Client: The target site has an aspartate lying close to a phenylalanine and a tyrosine, a charge beside two aromatic rings. The protein is a DUF2794 domain-containing protein from a Rhodospirillaceae bacterium, and the binder is a nanobody.

Target: MSSFKEIPNNLLELDLSAFSKDDVKCIQDLGYKQRLCYRWFRYERSREPGHDQFVIYSGARGKTPYASYRIERHSDALYSLSSQRTGKNIATGRTIQSVIKHLPDDFFYSR

Starting nanobody: DVQLQASGGGSVQAGGSLRLSCVASQNISNPNPMGWYRQVPGSQRERVALIIDDFISYAGSVEGRFTISRDNAKNSIYLQMNNLKPEDSAVYYCRASARGDYWGQGTQVTVSS

Co-folded model of the target and the binder:
């Protein structure tokens, strides 16, 4: 007797756009590493049904210039990284790690 | 001041391998960013690999062929370069950040077909 396997409503509602707990830890850990490297780090999270985002900021301590980037999880379950200042897309990927590895040098080394 | 000594460059046939080493004169602990860059004359220096603690990033053109690693006890990073191509020919520089931004003197890699 074949069983009909219902697609759980929670699979269709689960959070394909929502960051996982591991995604959040990844961003927090990135910030921790930046602070140990003499850089300040802040992030802002905005979450809506079908869309989740971090805007992350980092700069050298005691300096005015800073880097800012947007990381989004979309309803198609893909992640994107874009410049917060220009809006231009930098990377798209299937994991948060696959997009943050494309963070430009000014996030890590800027004056 | 930190001094970085890069070594391991040389000439190799396409498809070959080289391992670059970079030794810092002082303890540069995790998570200080360290990385490898390369430059062909007349072009801007490009980031090839970056390591911060367990966070690693590669340029797309070398991903799957190059591996960066770090040995904190030896104040060193390495770049294992496999399946080398002529377009990988360049001067390779290591870079480290601590209280300043430091560059090694570079090591030439030449890949012939």
């Amino acid at each position: 007797m074949s069983s009909f396997k219902e697609i759980p409503n929670n699979l269709l509602e689960l959070d394909l756009s929502a960051f996982s707990k591991d995604d959040v830890k990844c961003i927090q850990d990135l910030g921790y590493k930046q602070r140990l490297c003499y850089r300040w780090f802040r992030y802002e999270r905005s979450r809506e049904p079908g869309h989740d985002q971090f805007v992350i900021y980092s700069g050298a301590r005691g300096k005015t210039p800073y880097a800012s980037y947007r990381i989004e999880r979309h309803s198609d379950a893909l992640y994107s990284l874009s410049s917060q200042r220009t809006g231009k897309n930098i990377a798209t990927g299937r994991t948060i790690q696959s997009v943050i590895k494309h963070l430009p040098d000014d996030f890590f080394y800027s004056r | 001041d930190v001094q970085l000594q890069a070594s391991g460059g040389g000439s190799v046939q396409a498809g070959g391998s080289l391992r670059l080493s970079c030794v810092a004169s002082q303890n540069i602990s995790n998570p200080n960013p360290m990385g490898w860059y390369r430059q062909v004359p007349g072009s801007q220096r490009e980031r090839v690999a970056l390591i911060i603690d367990d966070f690693i990033s590669y340029a797309g053109s070398v991903e799957g062929r190059f591996t960066i690693s770090r040995d904190n006890a030896k104040n060193s990073i390495y770049l294992q370069m496999n399946n080398l191509k002529p377009e990988d020919s360049a001067v390779y520089y290591c870079r480290a950040s601590a209280r300043g931004d430091y560059w090694g003197q570079g090591t030439q890699v030449t890949v012939s077909s």

How should I read your answers?

Consultant: Every structure and binding effect here is computed, not measured. Numbering runs sequentially along each chain, without an antibody scheme. Each candidate is compared with its parent, the best design so far.

Client: Does Asp54Lys/Ser97Thr undermine what the starting design does well?

Consultant: Yes, predicted binding falls. In the parent, CDR2's Asp54 forms a salt bridge with target Lys33, though it lies near target Asp29, and CDR3's Ser97 rests against target Tyr109. Lysine could repel Lys33, but the candidate has no reliable pose to check.

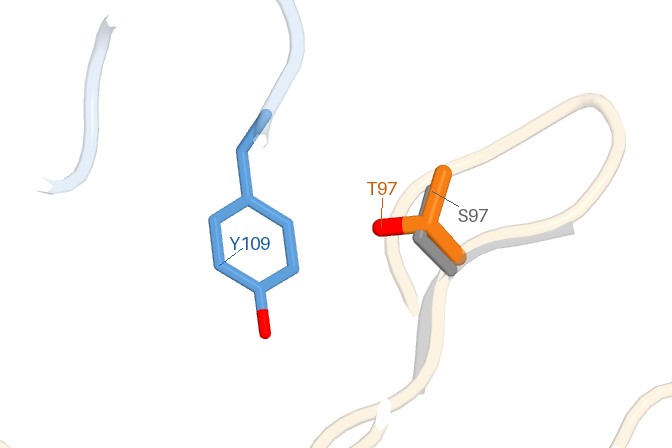
Ser97Thr beside target Tyr109, with the old side chain gray, the new one orange and target residues blue. Each close-up shows one of several predicted models, with close polar atoms joined by dashes; the text goes by what most predictions agree on, which may be fewer bonds.

Client: After Phe55Trp/Arg95Asp, how well does the nanobody bind?

Consultant: Far less well, by prediction, and its placement is uncertain. Phe55 in CDR2 lies against target Ile100, Lys101 and Phe108, while Arg95 in CDR3 pairs with target Asp105 and touches Tyr109. Aspartate would turn that attraction into repulsion, and tryptophan's bulk may also matter.

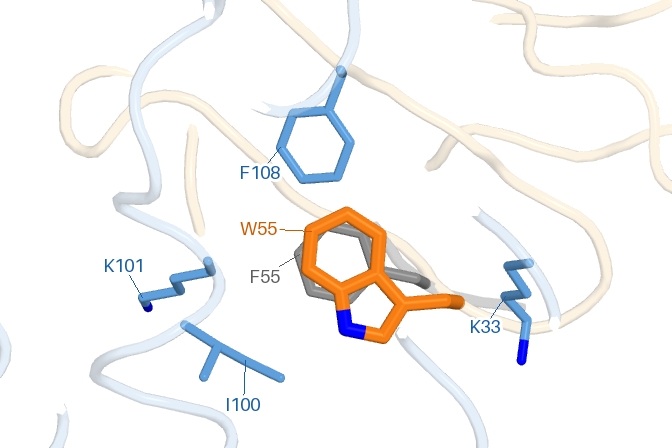
Phe55Trp with target Lys33, Ile100, Lys101 and Phe108.

Client: Which way does Pro33Phe/Met34Val move binding?

Consultant: Sharply downward in the prediction. In CDR1, Pro33 nestles against target Cys37 and Tyr109, and Met34 only grazes Tyr109. Replacing proline may alter the loop's shape, though no dependable pose emerges.

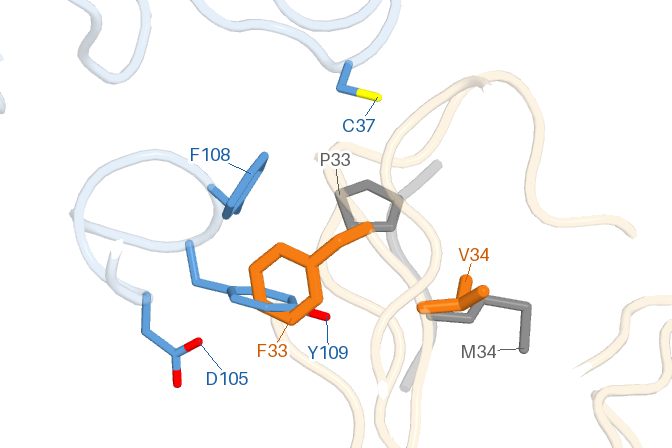
Pro33Phe/Met34Val overlaid on the parent's pose, with target Cys37, Asp105, Phe108 and Tyr109.

Client: Does Met34Trp/Arg95Val compromise the parent?

Consultant: Yes, badly, as modelled. Valine cannot keep Arg95's salt bridge to target Asp105, and tryptophan adds bulk at a position that scarcely reaches the target. With the pose unresolved, either could be responsible.

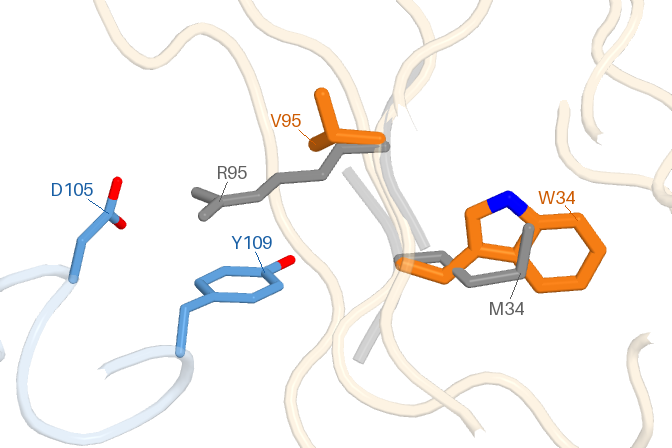
Met34Trp/Arg95Val overlaid on the parent's pose, with target Asp105 and Tyr109.

Client: How well does Gly35Asn/Phe55His bind?

Consultant: Much less well, the prediction says, with no settled pose. Asparagine needs room where CDR1's Gly35 just brushes target Tyr109. Histidine is also more polar than Phe55, which may suit the patch around target Ile100 poorly.

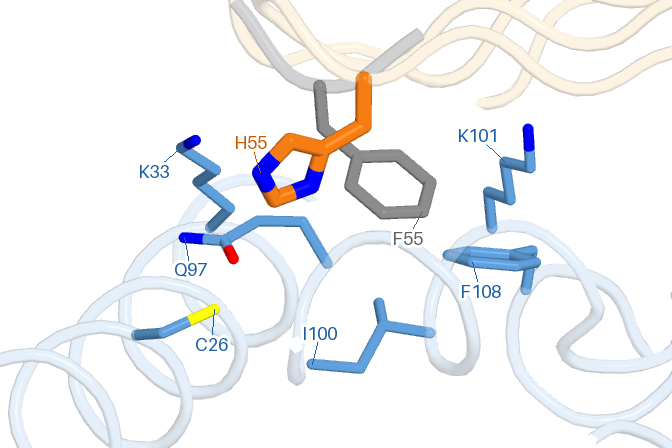
Phe55His with target Gln97, Ile100, Lys101 and Phe108.

Client: What is the direction for Pro31Glu/Arg95Leu?

Consultant: Steeply down, computationally. CDR1's Pro31 sits against target Lys33, Leu36 and Cys37, a largely nonpolar surface on which to put a charge. Leucine again removes the charge facing target Asp105. The candidate's own contacts cannot be trusted.

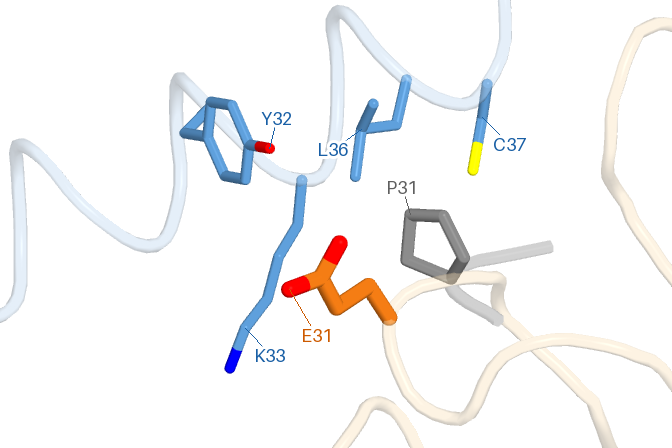
Pro31Glu with target Lys33, Leu36 and Cys37.

Client: Does Leu50Arg/Ala98Val undercut the parent?

Consultant: No, it is predicted to build on it. Leu50 in CDR2 lies against target Phe108 and Tyr109. Arginine keeps the Phe108 contact, adds a salt bridge to Asp105 and hydrogen-bonds to the backbone of target Lys101 and Leu103, while the binder's Arg47 gives up its own Leu103 bond. In CDR3, Ala98's faint touch on target Tyr38 disappears with valine, so I infer that arginine drives the gain. Both edits carry forward.

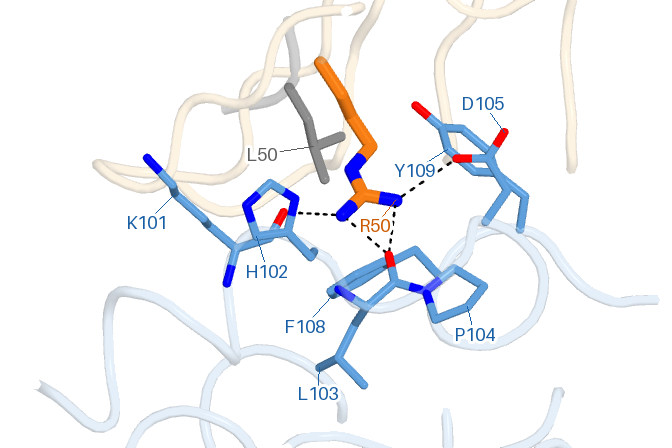
Leu50Arg with target Lys101, Leu103, Asp105, Phe108 and Tyr109.

Client: How does binding stand after Phe55Ile/Val98Ala?

Consultant: Probably better than before, according to the model. Phe55 in this parent touches target Gln97, Ile100 and Lys101, whereas isoleucine keeps only Lys101. The restored Ala98 skims target Cys37, and the binder's Asn32 and Ser57 gain packing against Cys37 and Lys101 respectively. A smaller nonpolar residue may let its neighbors settle, but the contacts don't clearly explain the gain. This becomes the parent.

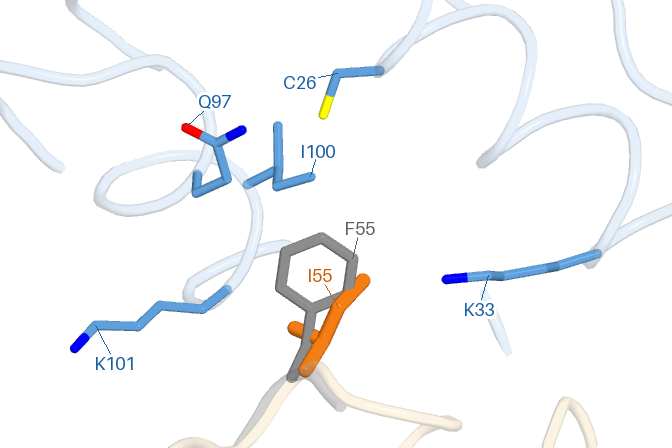
Phe55Ile with target Gln97, Ile100 and Lys101.

Client: Where does Gly35Ser/Arg50Leu send binding?

Consultant: Far downward in the prediction. Ser35 gains a hydrogen bond to target Tyr109, and binder Arg47 recovers its bond to target Leu103. Leu50, however, retains only the Phe108 contact, losing arginine's salt bridge and backbone bonds. That supports arginine's importance, although serine could share the blame.

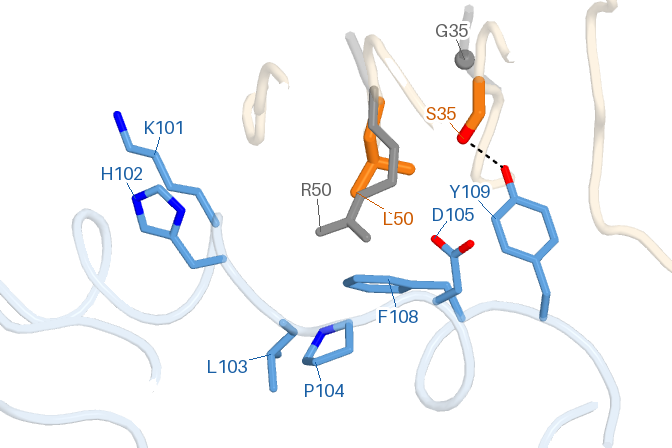
Gly35Ser/Arg50Leu with target Lys101, Leu103, Asp105, Phe108 and Tyr109.

Client: Does Asp54His/Arg95Met erode what the parent does well?

Consultant: Yes, the computed loss is large. His54 hardly reaches target Lys33, and Met95 still leans on target Tyr109 but cannot pair with Asp105. The binder's Tyr37 gains a hydrogen bond to Tyr109, which apparently does not make up for the lost salt bridges.

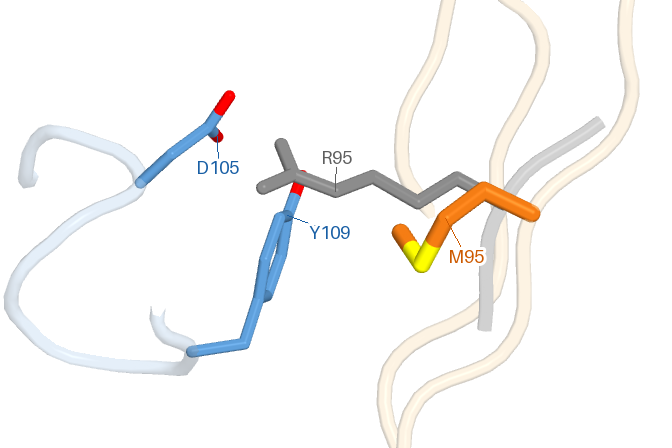
Arg95Met with target Asp105 and Tyr109.

Client: How well does the nanobody bind with Pro31Glu/Pro33Trp?

Consultant: Far less well, as predicted. Position 31 shifts from target Lys33 to Leu36. Trp33 keeps proline's contacts with target Phe108 and Tyr109 and spreads onto Lys33, Gln34 and Cys37. Yet binder Asp54 loses its salt bridge and Asn32 leaves Cys37, suggesting that the extra bulk disturbs the surrounding fit.

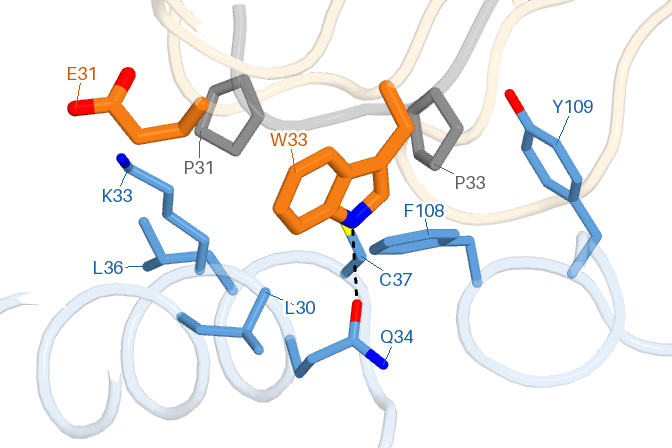
Pro31Glu/Pro33Trp with target Lys33, Gln34, Leu36, Cys37, Phe108 and Tyr109.

Client: And the direction with Pro31Tyr/Pro33Leu?

Consultant: Strongly downward, as modelled. Tyr31 leaves target Lys33 and only brushes Cys37, while Leu33 trades target Tyr109 for Asp105. Binder Asn32 gains contacts, but the framework's Tyr37 and Arg47 lose packing against Asp105, and Arg50 loses it against Phe108. The prolines may hold CDR1 in a shape that accommodates those contacts.

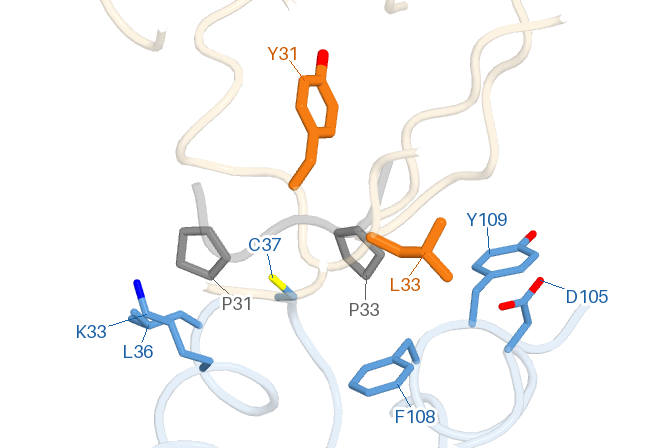
Pro31Tyr/Pro33Leu with target Lys33, Cys37, Asp105, Phe108 and Tyr109.

Client: Does Pro33Tyr/Ile52Leu undermine the parent?

Consultant: Yes, predicted binding drops a long way. Tyr33 keeps target Phe108 and Tyr109, adding Cys37 and a hydrogen bond to Gln34. In CDR2, leucine meets Phe108 just as isoleucine does. These contacts don't account for the loss.

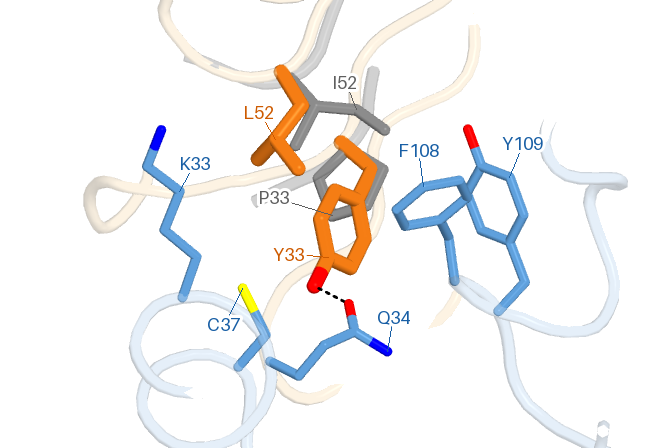
Pro33Tyr/Ile52Leu with target Gln34, Cys37, Phe108 and Tyr109.

Client: How does binding fare after Pro33Tyr/Ile56Arg?

Consultant: It is expected to be much weaker, and no convincing pose appears. CDR2's Ile56 is only marginally in contact with target Lys101, whose charge could repel arginine. Losing Pro33 is the recurring suspect, though it is never replaced alone.

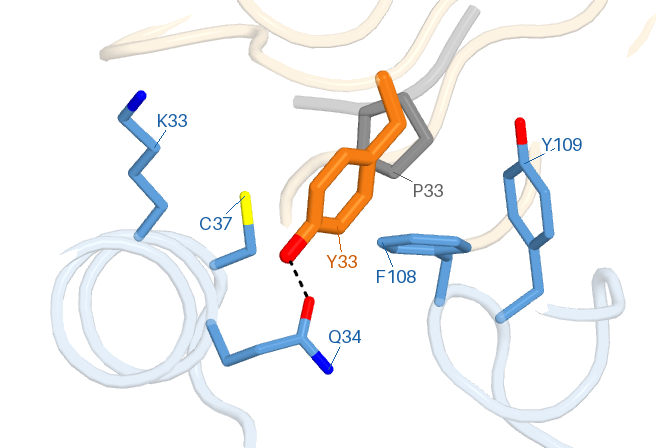
Pro33Tyr with target Lys33, Gln34, Cys37, Phe108 and Tyr109.

Client: Which way does binding go with Ile52Phe/Ser57Phe?

Consultant: Upward, by prediction. Phe52 keeps isoleucine's contact with target Phe108 and extends to Leu30 and Lys33. Phe57, also in CDR2, gives up serine's hydrogen bond to the target Lys101 backbone but lies along Lys101 and His102. Binder Ile55 now reaches target Ile100 too. Broader nonpolar coverage plausibly outweighs the lost bond, though neither ring can take sole credit. Both edits are kept.

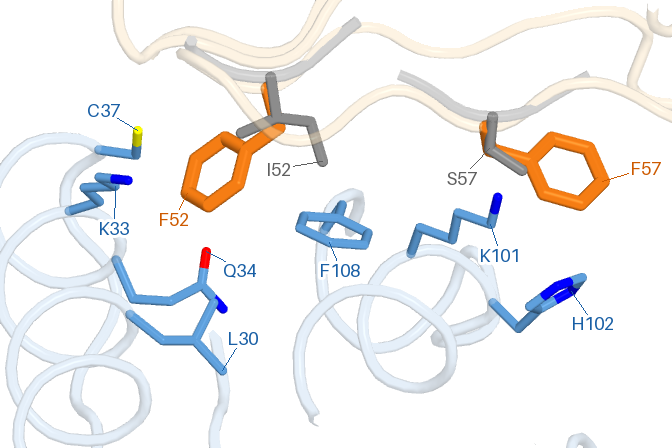
Ile52Phe/Ser57Phe with target Leu30, Lys33, Lys101, His102 and Phe108.

Client: Does Ala96Asn/Asp101Pro detract from that parent?

Consultant: Yes, computed binding declines. In CDR3, Ala96 grazes target Tyr109 and Asp101 rests against it. Asn96 makes no lasting contact, and Pro101 merely skims target Ser110. Leaving that tyrosine less covered is a likely cost, and the parent stays.

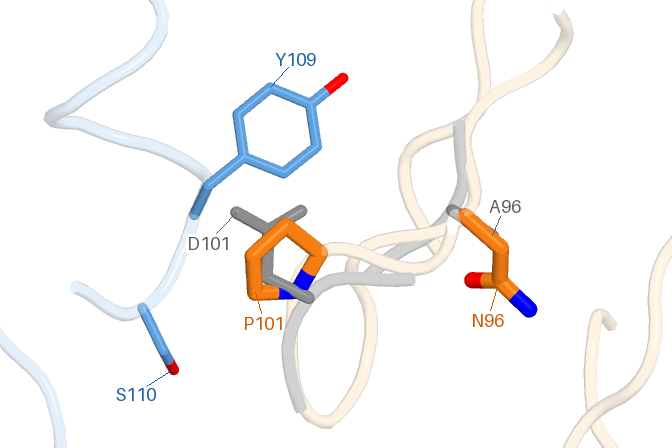
Ala96Asn/Asp101Pro with target Tyr109 and Ser110.

Client: Which design is best overall?

Consultant: The one carrying Leu50Arg/Ile52Phe/Phe55Ile/Ser57Phe, all in CDR2. It is predicted to bind far better than the start, with a confidently modelled interface.

Final nanobody: DVQLQASGGGSVQAGGSLRLSCVASQNISNPNPMGWYRQVPGSQRERVARIFDDIIFYAGSVEGRFTISRDNAKNSIYLQMNNLKPEDSAVYYCRASARGDYWGQGTQVTVSS

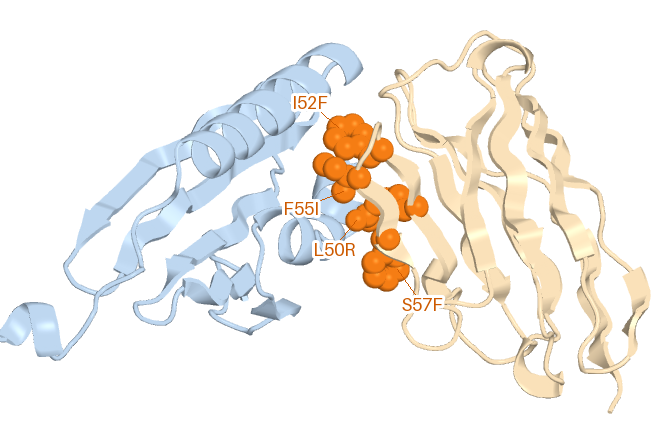
The final complex, with the target pale blue, the binder pale orange and side chains that differ from the start as orange spheres.

Client: So what does this target want from a binder?

Consultant: The predictions favor positive charge and hydrogen-bond donors around target Asp105. The binder supplies Arg47, Arg50, Arg95 and Tyr37, with Arg50 also bonding to the nearby backbone. They favor acidic partners for the target's lysines: binder Asp53 and Asp54 for Lys33, and Glu63 for Lys101.

Around those charges, they favor fitted nonpolar side chains. Binder Phe52 covers target Leu30 and Phe108, Ile55 meets Ile100, and Phe57 lies along Lys101 and His102. The binder's Pro31 and Pro33 meet the target's Lys33 to Cys37 stretch and Phe108 respectively, while Arg95, Ser97 and Asp101 in CDR3 cover target Tyr109.

They disfavor replacing those prolines, removing the charge at binder positions 50, 54 or 95, or enlarging Gly35, although every such edit comes paired with another. Extra contacts alone are no guide: large rings at binder position 33 touch more of the target yet accompany much weaker predicted binding.